Reading the interface of a minibinder and a CAP domain

A phenylalanine on a helix lined with arginines is the landmark of this site on a CAP domain-containing protein from Solirubrobacterales. Nearby runs a loop rich in proline, valine and alanine. The binder is an 87-residue minibinder.

Target sequence: MPMHAPPPPPVAVAAQTRAETALVRQINRVRREHGLRAVRFTFRLHRAARRHSRDMLRRDQLTHGSSDGKSLSARLSSAGARRHYGEVLAWAPRGSGSGARTIVRMWLNSASHRAVLLDGSLRRVGVGRLYGAMGRSRGHAITADFSS

Starting binder sequence: MTNEERAEILAKILALGDNYENFSDEDWDEVFELLGELLGLPASVIEAIFEEGEATFIPFPDGTLRIIIYDPDTVTEKEIDAPLKED

This is the structural model for those sequences.
């Protein structure tokens, strides 16, 4: 029995979830703080990043490698990546804080991940953040793919 | 396009919109086709709009389609209201 229920929210069609949008925007906030230009959302990289996150959940493995044997470079080239590219990955168990600021801070605290996030040659980004199981826990598998 | 045809297309889009995390490439191709039909544009143009940045399409019951495009360099959003075509 609804009691003065508000109208249902309009259904929006967007490529990214709110959590994925927040992640891209947090990456760009950090890049702006370091004097870098924003990386622009790219639908093909986003779809590839989601596919890889899904693959990692299916394989139960956090890895740049793919179940179909494709290398990182082959996978990103198929998604339209140019000569300069990068990928950062994360697993965020449920309850561990998987918000954009936490994930980006985690990446910045690793020299190899920080080098990708702050690479001035990169211009494009796609992220894929998917809920699922890895090992004995549930959480989010996260892929961020970048290209020049 | 008639109002009845437009309403049918909107219903298809709304039926897809809650599950886009699970969309296949073919599901996205269908979204581009449906949005293209509403706007009178080729699906490839819709796909290019998605490639220009963060785009959100919101159909409203009054026959408008709101398009929101975020510009990460200026940290601004651009809103475009496109009335759905009559007849």
């Amino acid at each position: 029995m609804p009691m003065h229920a508000p109208p249902p929210p309009p259904v929006a069609v967007a490529a990214q979830t709110r959590a994925e949008t927040a992640l891209v925007r947090q990456i760009n906030r950090v890049r702006r703080e370091h004097g870098l230009r924003a990386v622009r959302f790219t639908f093909r990289l986003h779809r590839a990043a989601r596919r890889h996150s899904r693959d990692m959940l299916r394989r139960d493995q956090l890895t740049h490698g793919s179940s179909d044997g494709k290398s990182l470079s082959a996978r990103l080239s198929s998604a339209g990546a140019r000569r300069h590219y990068g990928e950062v990955l994360a697993w965020a168990p449920r309850g561990s804080g998987s918000g954009a600021r936490t994930i980006v801070r985690m990446w910045l605290n690793s020299a190899s991940h920080r080098a990708v996030l702050l690479d001035g040659s990169l211009r494009r980004v796609g992220v894929g953040r998917l809920y699922g199981a890895m090992g004995r826990s549930r959480g989010h598998a996260i892929t961020a793919d970048f290209s020049s | 396009m008639t109002n009845e045809e437009r309403a049918e297309i909107l219903a298809k889009i709304l039926a897809l919109g809650d599950n886009y995390e699970n969309f296949s490439d073919e599901d996205w191709d269908e979204v581009f086709e449906l949005l293209g039909e509403l706007l009178g544009l080729p699906a490839s143009v819709i796909e290019a709009i998605f490639e220009e940045g963060e785009a959100t399409f919101i159909p409203f019951p009054d026959g408008t389609l709101r398009i929101i495009i975020y510009d990460p360099d200026t940290v601004t959003e651009k809103e475009i209201d496109a009335p759905l075509k009559e007849d």

Every structure and binding effect here is computed, and none is measured. Each trial mutates the parent sequence, meaning the best binder so far, and is compared with it.

Trial 1 combines G17I, E54W, Y70Q and D73W. Binder Gly17 grazes target Val11, and binder Tyr70 rests on target Arg25. In the binder's loops, Glu54 pairs with target Arg25 and touches Phe41, while Asp73 pairs with target Arg37 and Arg40 and hydrogen-bonds to the Ala38 backbone. What happens to binding in this variant?

Result: It likely goes down, and the binder cannot be placed reliably. Lost salt bridges may contribute, but no single mutation can be blamed.

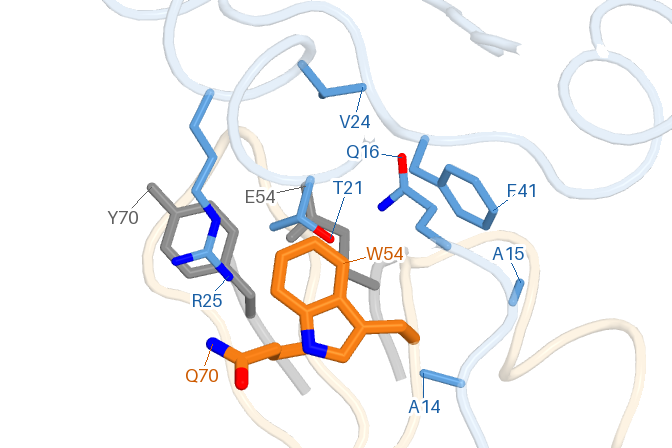
E54W and Y70Q are overlaid on the parent pose near target Arg25 and Phe41, with old side chains gray, new ones orange and target residues blue. In every panel, a dashed line is a polar contact in that particular model; the text goes by what most predictions agree on, which may be fewer bonds.

Trial 2 makes G17M in the binder's first helix, where glycine scarcely reaches target Val11. Does G17M improve binding, or is it a liability?

Result: It greatly improves predicted binding and is carried forward. Met17 lies against target Val13, probably filling hydrophobic space that glycine leaves empty. Binder Phe50 also gains contact with Val13, and binder Tyr20 with target Gln16.

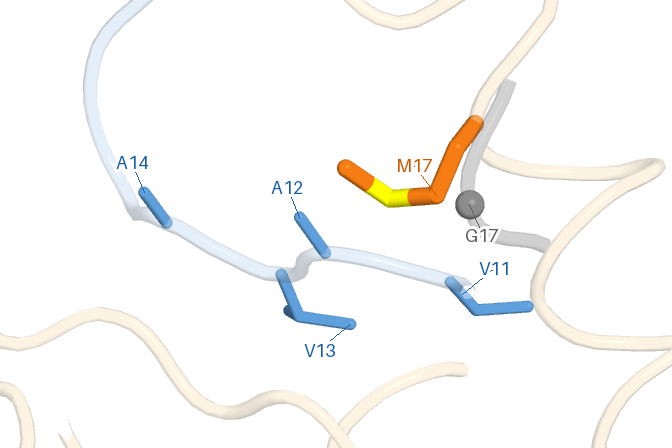
G17M is shown beside target Val11 through Ala14.

Trial 3 makes F50S in the third helix, where binder Phe50 covers target Val13, Ala14 and Ala15. Does F50S make this a better binder?

Result: No, a far worse one is predicted, with no dependable placement. Small, polar serine presumably cannot cover this nonpolar stretch.

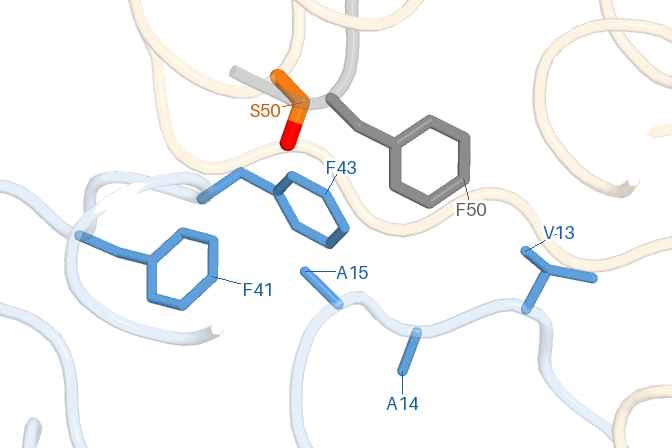
F50S is shown with target Val13, Ala14, Ala15 and Phe43.

Trial 4 makes F60A in the first strand, where binder Phe60 only brushes target Pro10. In what direction, if any, would F60A move binding?

Result: Sharply downward, in the prediction. Ala60 has no lasting target contact, but losing so slight a touch hardly explains the drop. The ring may support the binder's own fold.

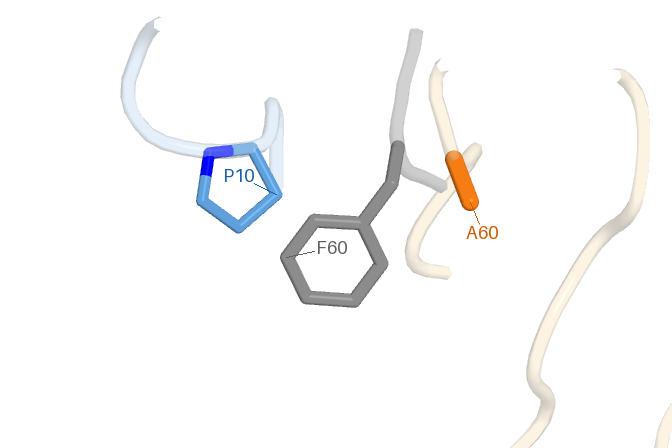
F60A is shown near target Pro10.

Trial 5 makes I58D in the same strand, where binder Ile58 sits against target Ala12. What's the verdict on I58D?

Result: Unfavourable, with much weaker predicted binding. Asp58 touches target Pro10 instead, and a charge is probably costly beside this nonpolar loop.

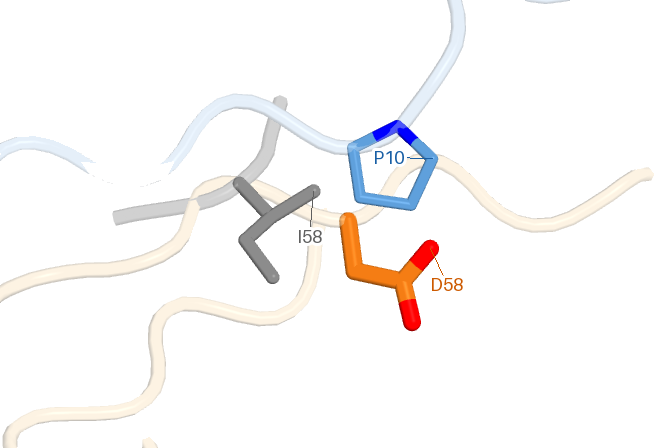
I58D is shown near target Pro10, with the parent overlaid on the new pose.

Trial 6 makes E77Y in the third strand, where binder Glu77 forms a salt bridge with target Arg25. Is the E77Y version a better binder than the parent sequence?

Result: No, it is predicted to be far poorer. Tyr77 finds no stable partner on the target, suggesting that the lost charge pair matters.

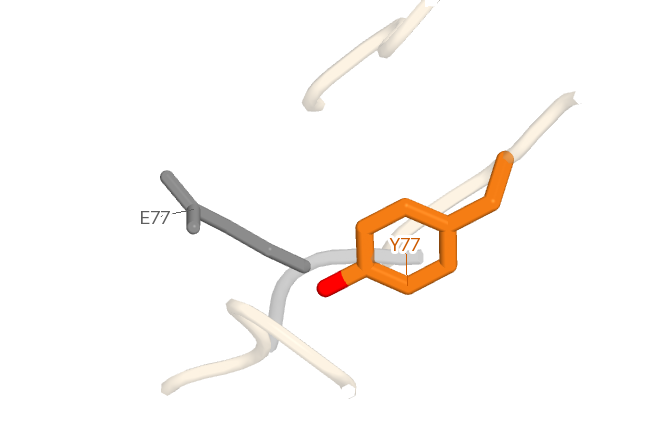
E77Y is shown with the parent overlaid on the new pose and no target residue near enough to draw.

Trial 7 combines F23Y, D25N, F50I and E77D. Binder Phe23 hydrogen-bonds through its backbone to target Arg54, and binder Asp25 pairs with target Arg47 and Arg51. Binder Phe50 covers target Val13 through Ala15, and binder Glu77 pairs with target Arg25. What happens to binding?

Result: It likely goes far down, and no convincing complex emerges. Removing a charge, losing a ring and shortening an acid could each contribute.

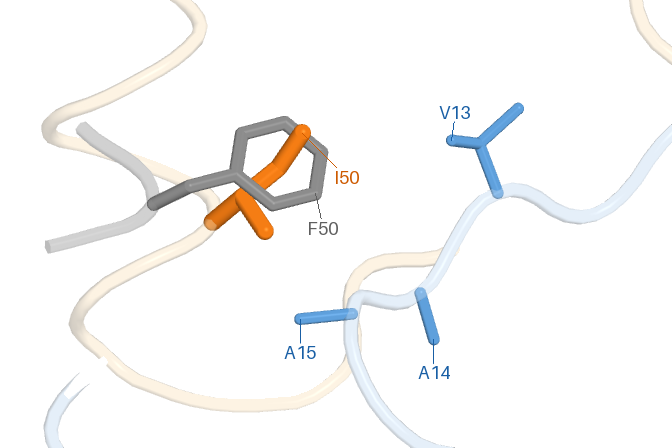
F50I is overlaid on the parent pose beside target Val13 through Ala15.

Trial 8 makes M17T, replacing the first-helix methionine that meets target Val13. Is M17T an improvement or a liability?

Result: It is a predicted liability. Thr17 hardly reaches Val13, and binder Phe50 loses that contact too. Like glycine, threonine seems too short to fill the space.

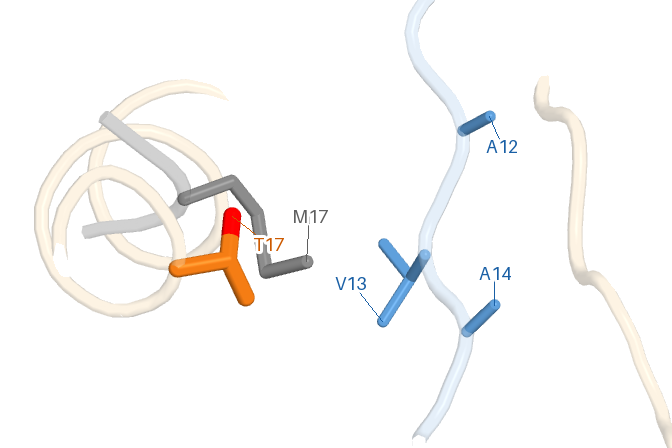
M17T is shown beside target Ala12, Val13 and Ala14.

Trial 9 makes F50V, replacing the third-helix ring that spans target Val13 through Ala15. Does F50V make a better binder?

Result: No, a much worse one, as modelled. Val50 keeps target Val13 and Ala15 but loses Ala14. The binder shifts, and its Glu51 loses hydrogen bonds to target Phe43 and Arg44. Position 50 apparently needs bulk as well as hydrophobicity.

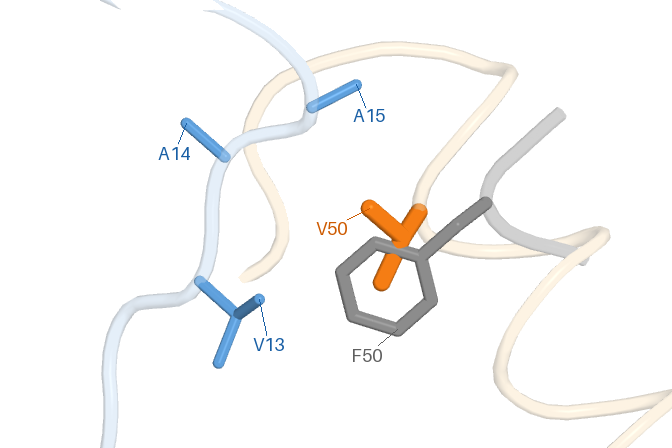
F50V is shown beside target Val13 through Ala15, with the parent overlaid on the new pose.

Trial 10 makes E54W alone. This binder loop glutamate pairs with target Arg25 and leans on Phe41. Which way, if any, would binding move?

Result: Steeply downward, by prediction, with the binder's position left uncertain. Tryptophan cannot form the salt bridge and may be too bulky. The contacts do not explain why trial 1, which includes this mutation on an earlier parent, shows a smaller drop.

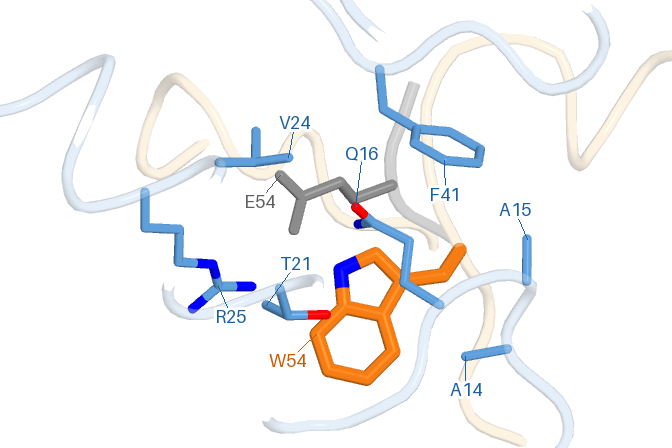
E54W is overlaid on the parent pose near target Val24, Arg25 and Phe41.

Trial 11 combines M17R, F57Y, Y70Q and D71N. Binder Met17 touches target Val13, to which binder Phe57 is hydrogen-bonded backbone to backbone. In the binder's second strand, Tyr70 rests on target Arg25, while Asp71 has no consistent partner. What's the verdict?

Result: Unfavourable, with far weaker computed binding and no reliable arrangement. Arginine beside nonpolar Val13 is a plausible cause, though it is not tested alone.

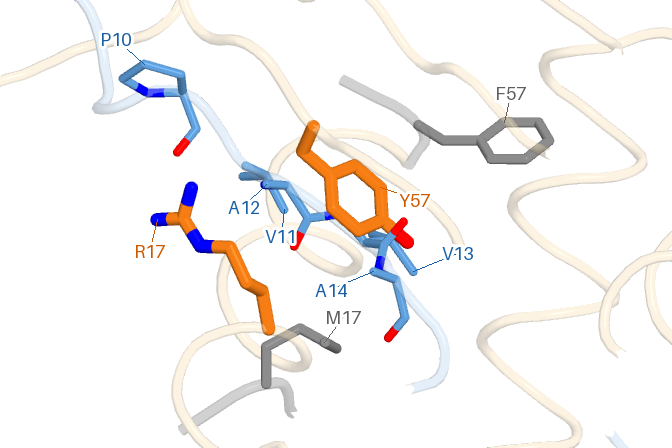
F57Y and M17R are overlaid on the parent pose along target Pro10 through Ala14.

Trial 12 makes F57A at the first-strand position whose backbone bonds to target Val13. Is the F57A version better than the parent sequence?

Result: No, their predicted binding is about on par, and the parent sequence stays. Ala57 keeps the backbone hydrogen bond, which probably explains why the ring is dispensable.

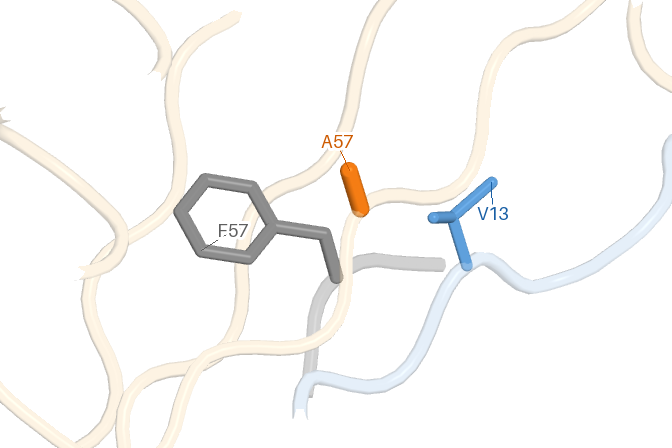
F57A is shown beside target Val13.

Trial 13 makes D71Q in the second strand. Binder Asp71 pairs with target Arg40 in the starting design but has no persistent target contact in the parent sequence. What happens to binding?

Result: It likely goes down a long way, although Gln71 now touches Arg40. The contacts offer no clear explanation, but losing negative charge near an arginine-rich surface may matter.

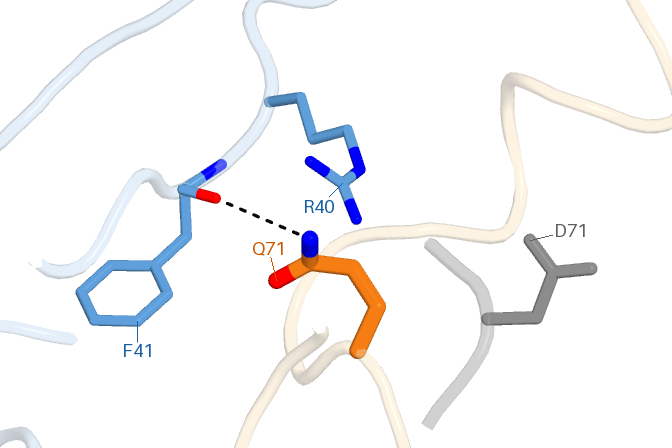
D71Q is shown near target Arg40 and Phe41, with the parent overlaid on the new pose.

Trial 14 makes E51V in the third helix. Binder Glu51 hydrogen-bonds to the backbones of target Phe43 and Arg44 and lies against Arg44. Does E51V help binding, or is it a liability?

Result: It is a severe predicted liability, leaving no trustworthy placement. Valine's side chain cannot accept a hydrogen bond, and its branching may disturb the close backbone approach.

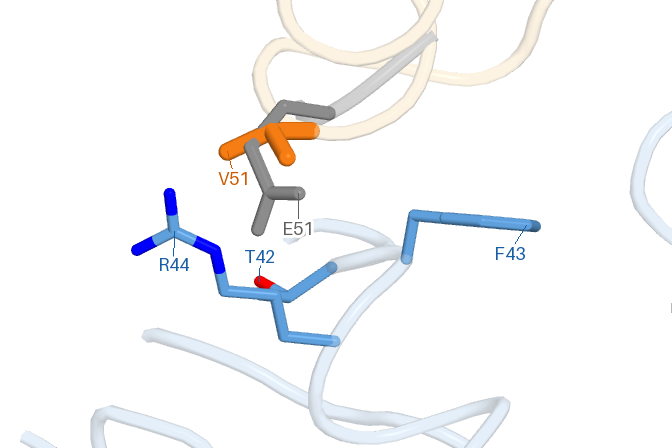
E51V is shown with target Thr42, Phe43 and Arg44.

Trial 15 makes F32I in the second helix, where binder Phe32 meets target Phe43. Does F32I make a better binder?

Result: No, a worse one is predicted. Ile32 still touches Phe43, but binder Glu51 and Gly53 lose backbone bonds to the target. An aromatic ring probably fits against Phe43 better than a branched chain does.

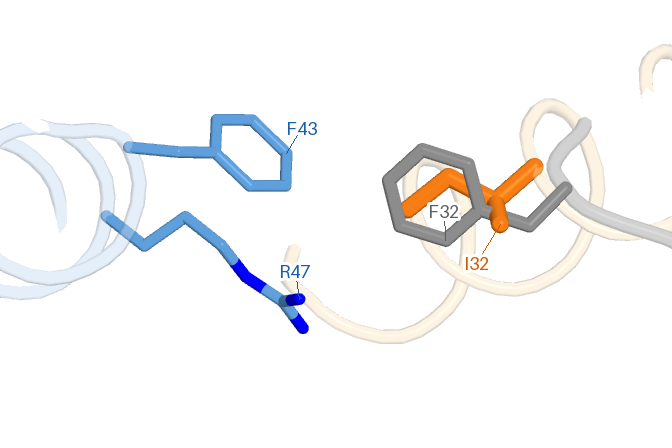
F32I is shown near target Phe43 and Arg47.

Trial 16 makes Y20I in a binder loop. Tyr20 lies against target Ala14, Gln16 and Thr17, hydrogen-bonds to the Ala14 and Gln16 backbones, and bonds through its own backbone to target Arg50. In what direction, if any, would binding move?

Result: Upward, in the prediction, so Y20I joins the parent sequence. Ile20 keeps the Gln16 packing and the Arg50 bond but gives up the rest. The contacts do not explain the gain; perhaps isoleucine suits the loop's shape.

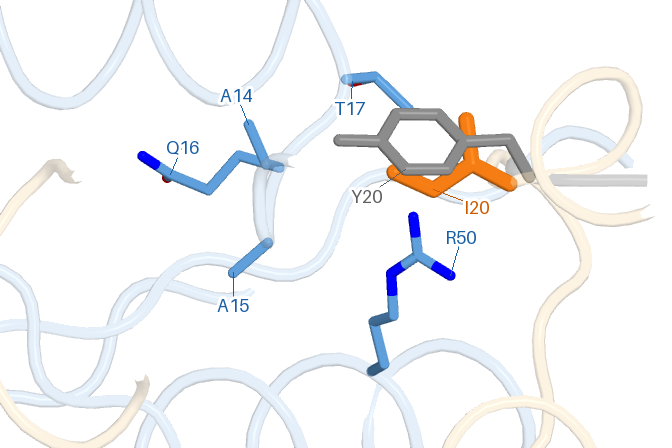
Y20I is shown with target Ala14 through Thr17 and Arg50.

Trial 17 combines L14G, F23I, W28F and F57V. Binder Leu14, in the first helix, touches target Pro9, and binder Trp28, in the second, touches target Ala15 and Phe43. The backbones of binder Phe23 and Phe57 bond to target Arg54 and Val13, respectively. What's the verdict?

Result: Favourable. Predicted binding improves, and all four mutations are carried forward. Phe28 and Val57 preserve their predecessors' contacts, while Gly14 only skims target Val11 and Ile23 skims target Arg50 and Arg54. Binder Val31 now reaches target Val13, and binder Glu47 loses its salt bridge to target Arg47. The smaller side chains may let the binder settle closer, but the credit belongs to the set.

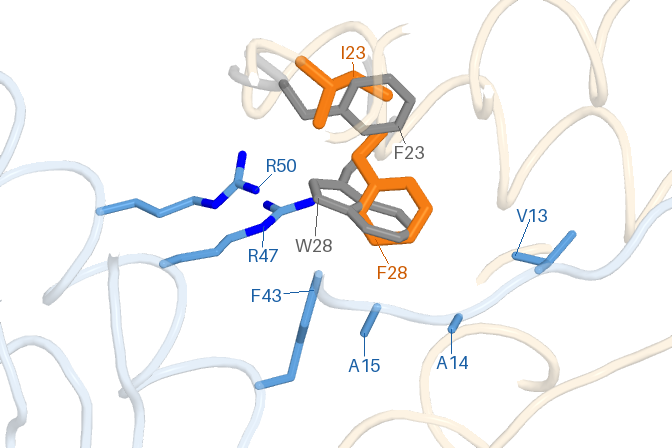
W28F and F23I are shown with target Ala15, Phe43, Arg47 and Arg50.

Trial 18 combines E21K, D25N, F32W and E54L. Binder Glu21 touches target Thr17, and binder Phe32 touches target Phe43. Binder Asp25 pairs with target Arg47 and Arg51, and binder Glu54 with target Arg25. Is this version a better binder than the parent sequence?

Result: No, it is predicted to be far poorer, with no well-defined way of binding. Removing acids and adding lysine probably suits this positive surface badly, although the larger ring could also contribute.

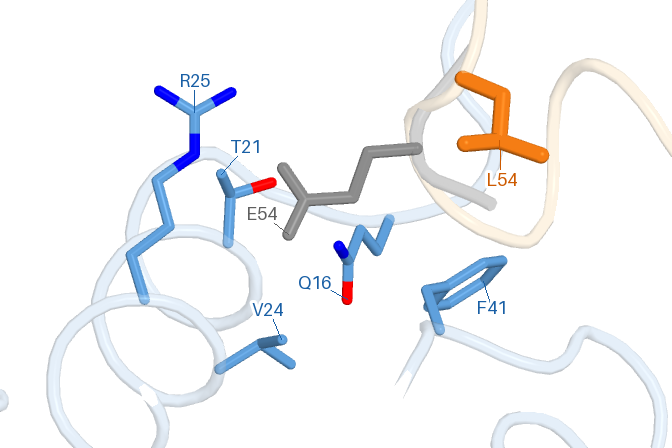
E54L is overlaid on the parent pose near target Arg25 and Phe41.

The best design overall comes from trial 17. It carries L14G, G17M, Y20I, F23I, W28F and F57V, has a confidently modelled interface, and is predicted to bind far better than the start.

Final binder sequence: MTNEERAEILAKIGALMDNIENISDEDFDEVFELLGELLGLPASVIEAIFEEGEATVIPFPDGTLRIIIYDPDTVTEKEIDAPLKED

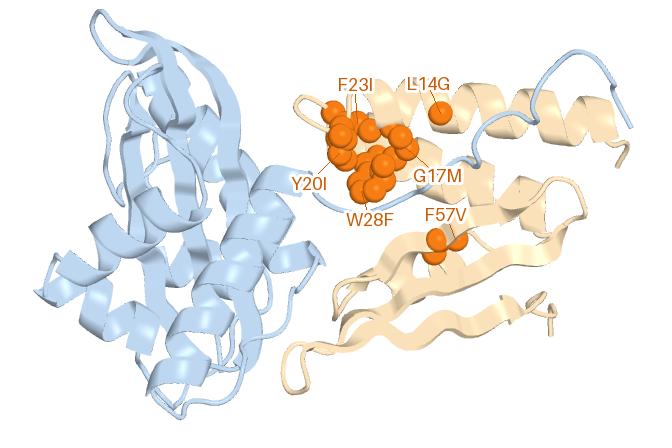
The whole final complex shows the target in pale blue and the binder in pale orange, with side chains that differ from the start as orange spheres.

Against this target, the predictions favour hydrophobic cover over the loop from Val13 to Ala15 and over Phe43. On the binder, that means a long side chain such as methionine at 17, phenylalanine at 50 and 32, and an aromatic ring at 28, with isoleucine at 58 beside target Ala12. Isoleucine is preferred to tyrosine at binder position 20. Position 57 bonds through its backbone and tolerates smaller side chains.

Around this patch, the predictions favour acids facing the target's arginines. Binder Asp25 and Asp29 meet target Arg47, binder Glu54 meets target Arg25, and binder Glu51 sits against target Phe43 and Arg44. They also favour keeping binder Phe60, Asp71 and Glu77, although none holds a steady contact in the final complex. The changes to avoid, by these predictions, are shrinking binder positions 17, 32 or 50, placing charge against the nonpolar loop, and trading the acids at 51, 54, 71 or 77 for uncharged side chains.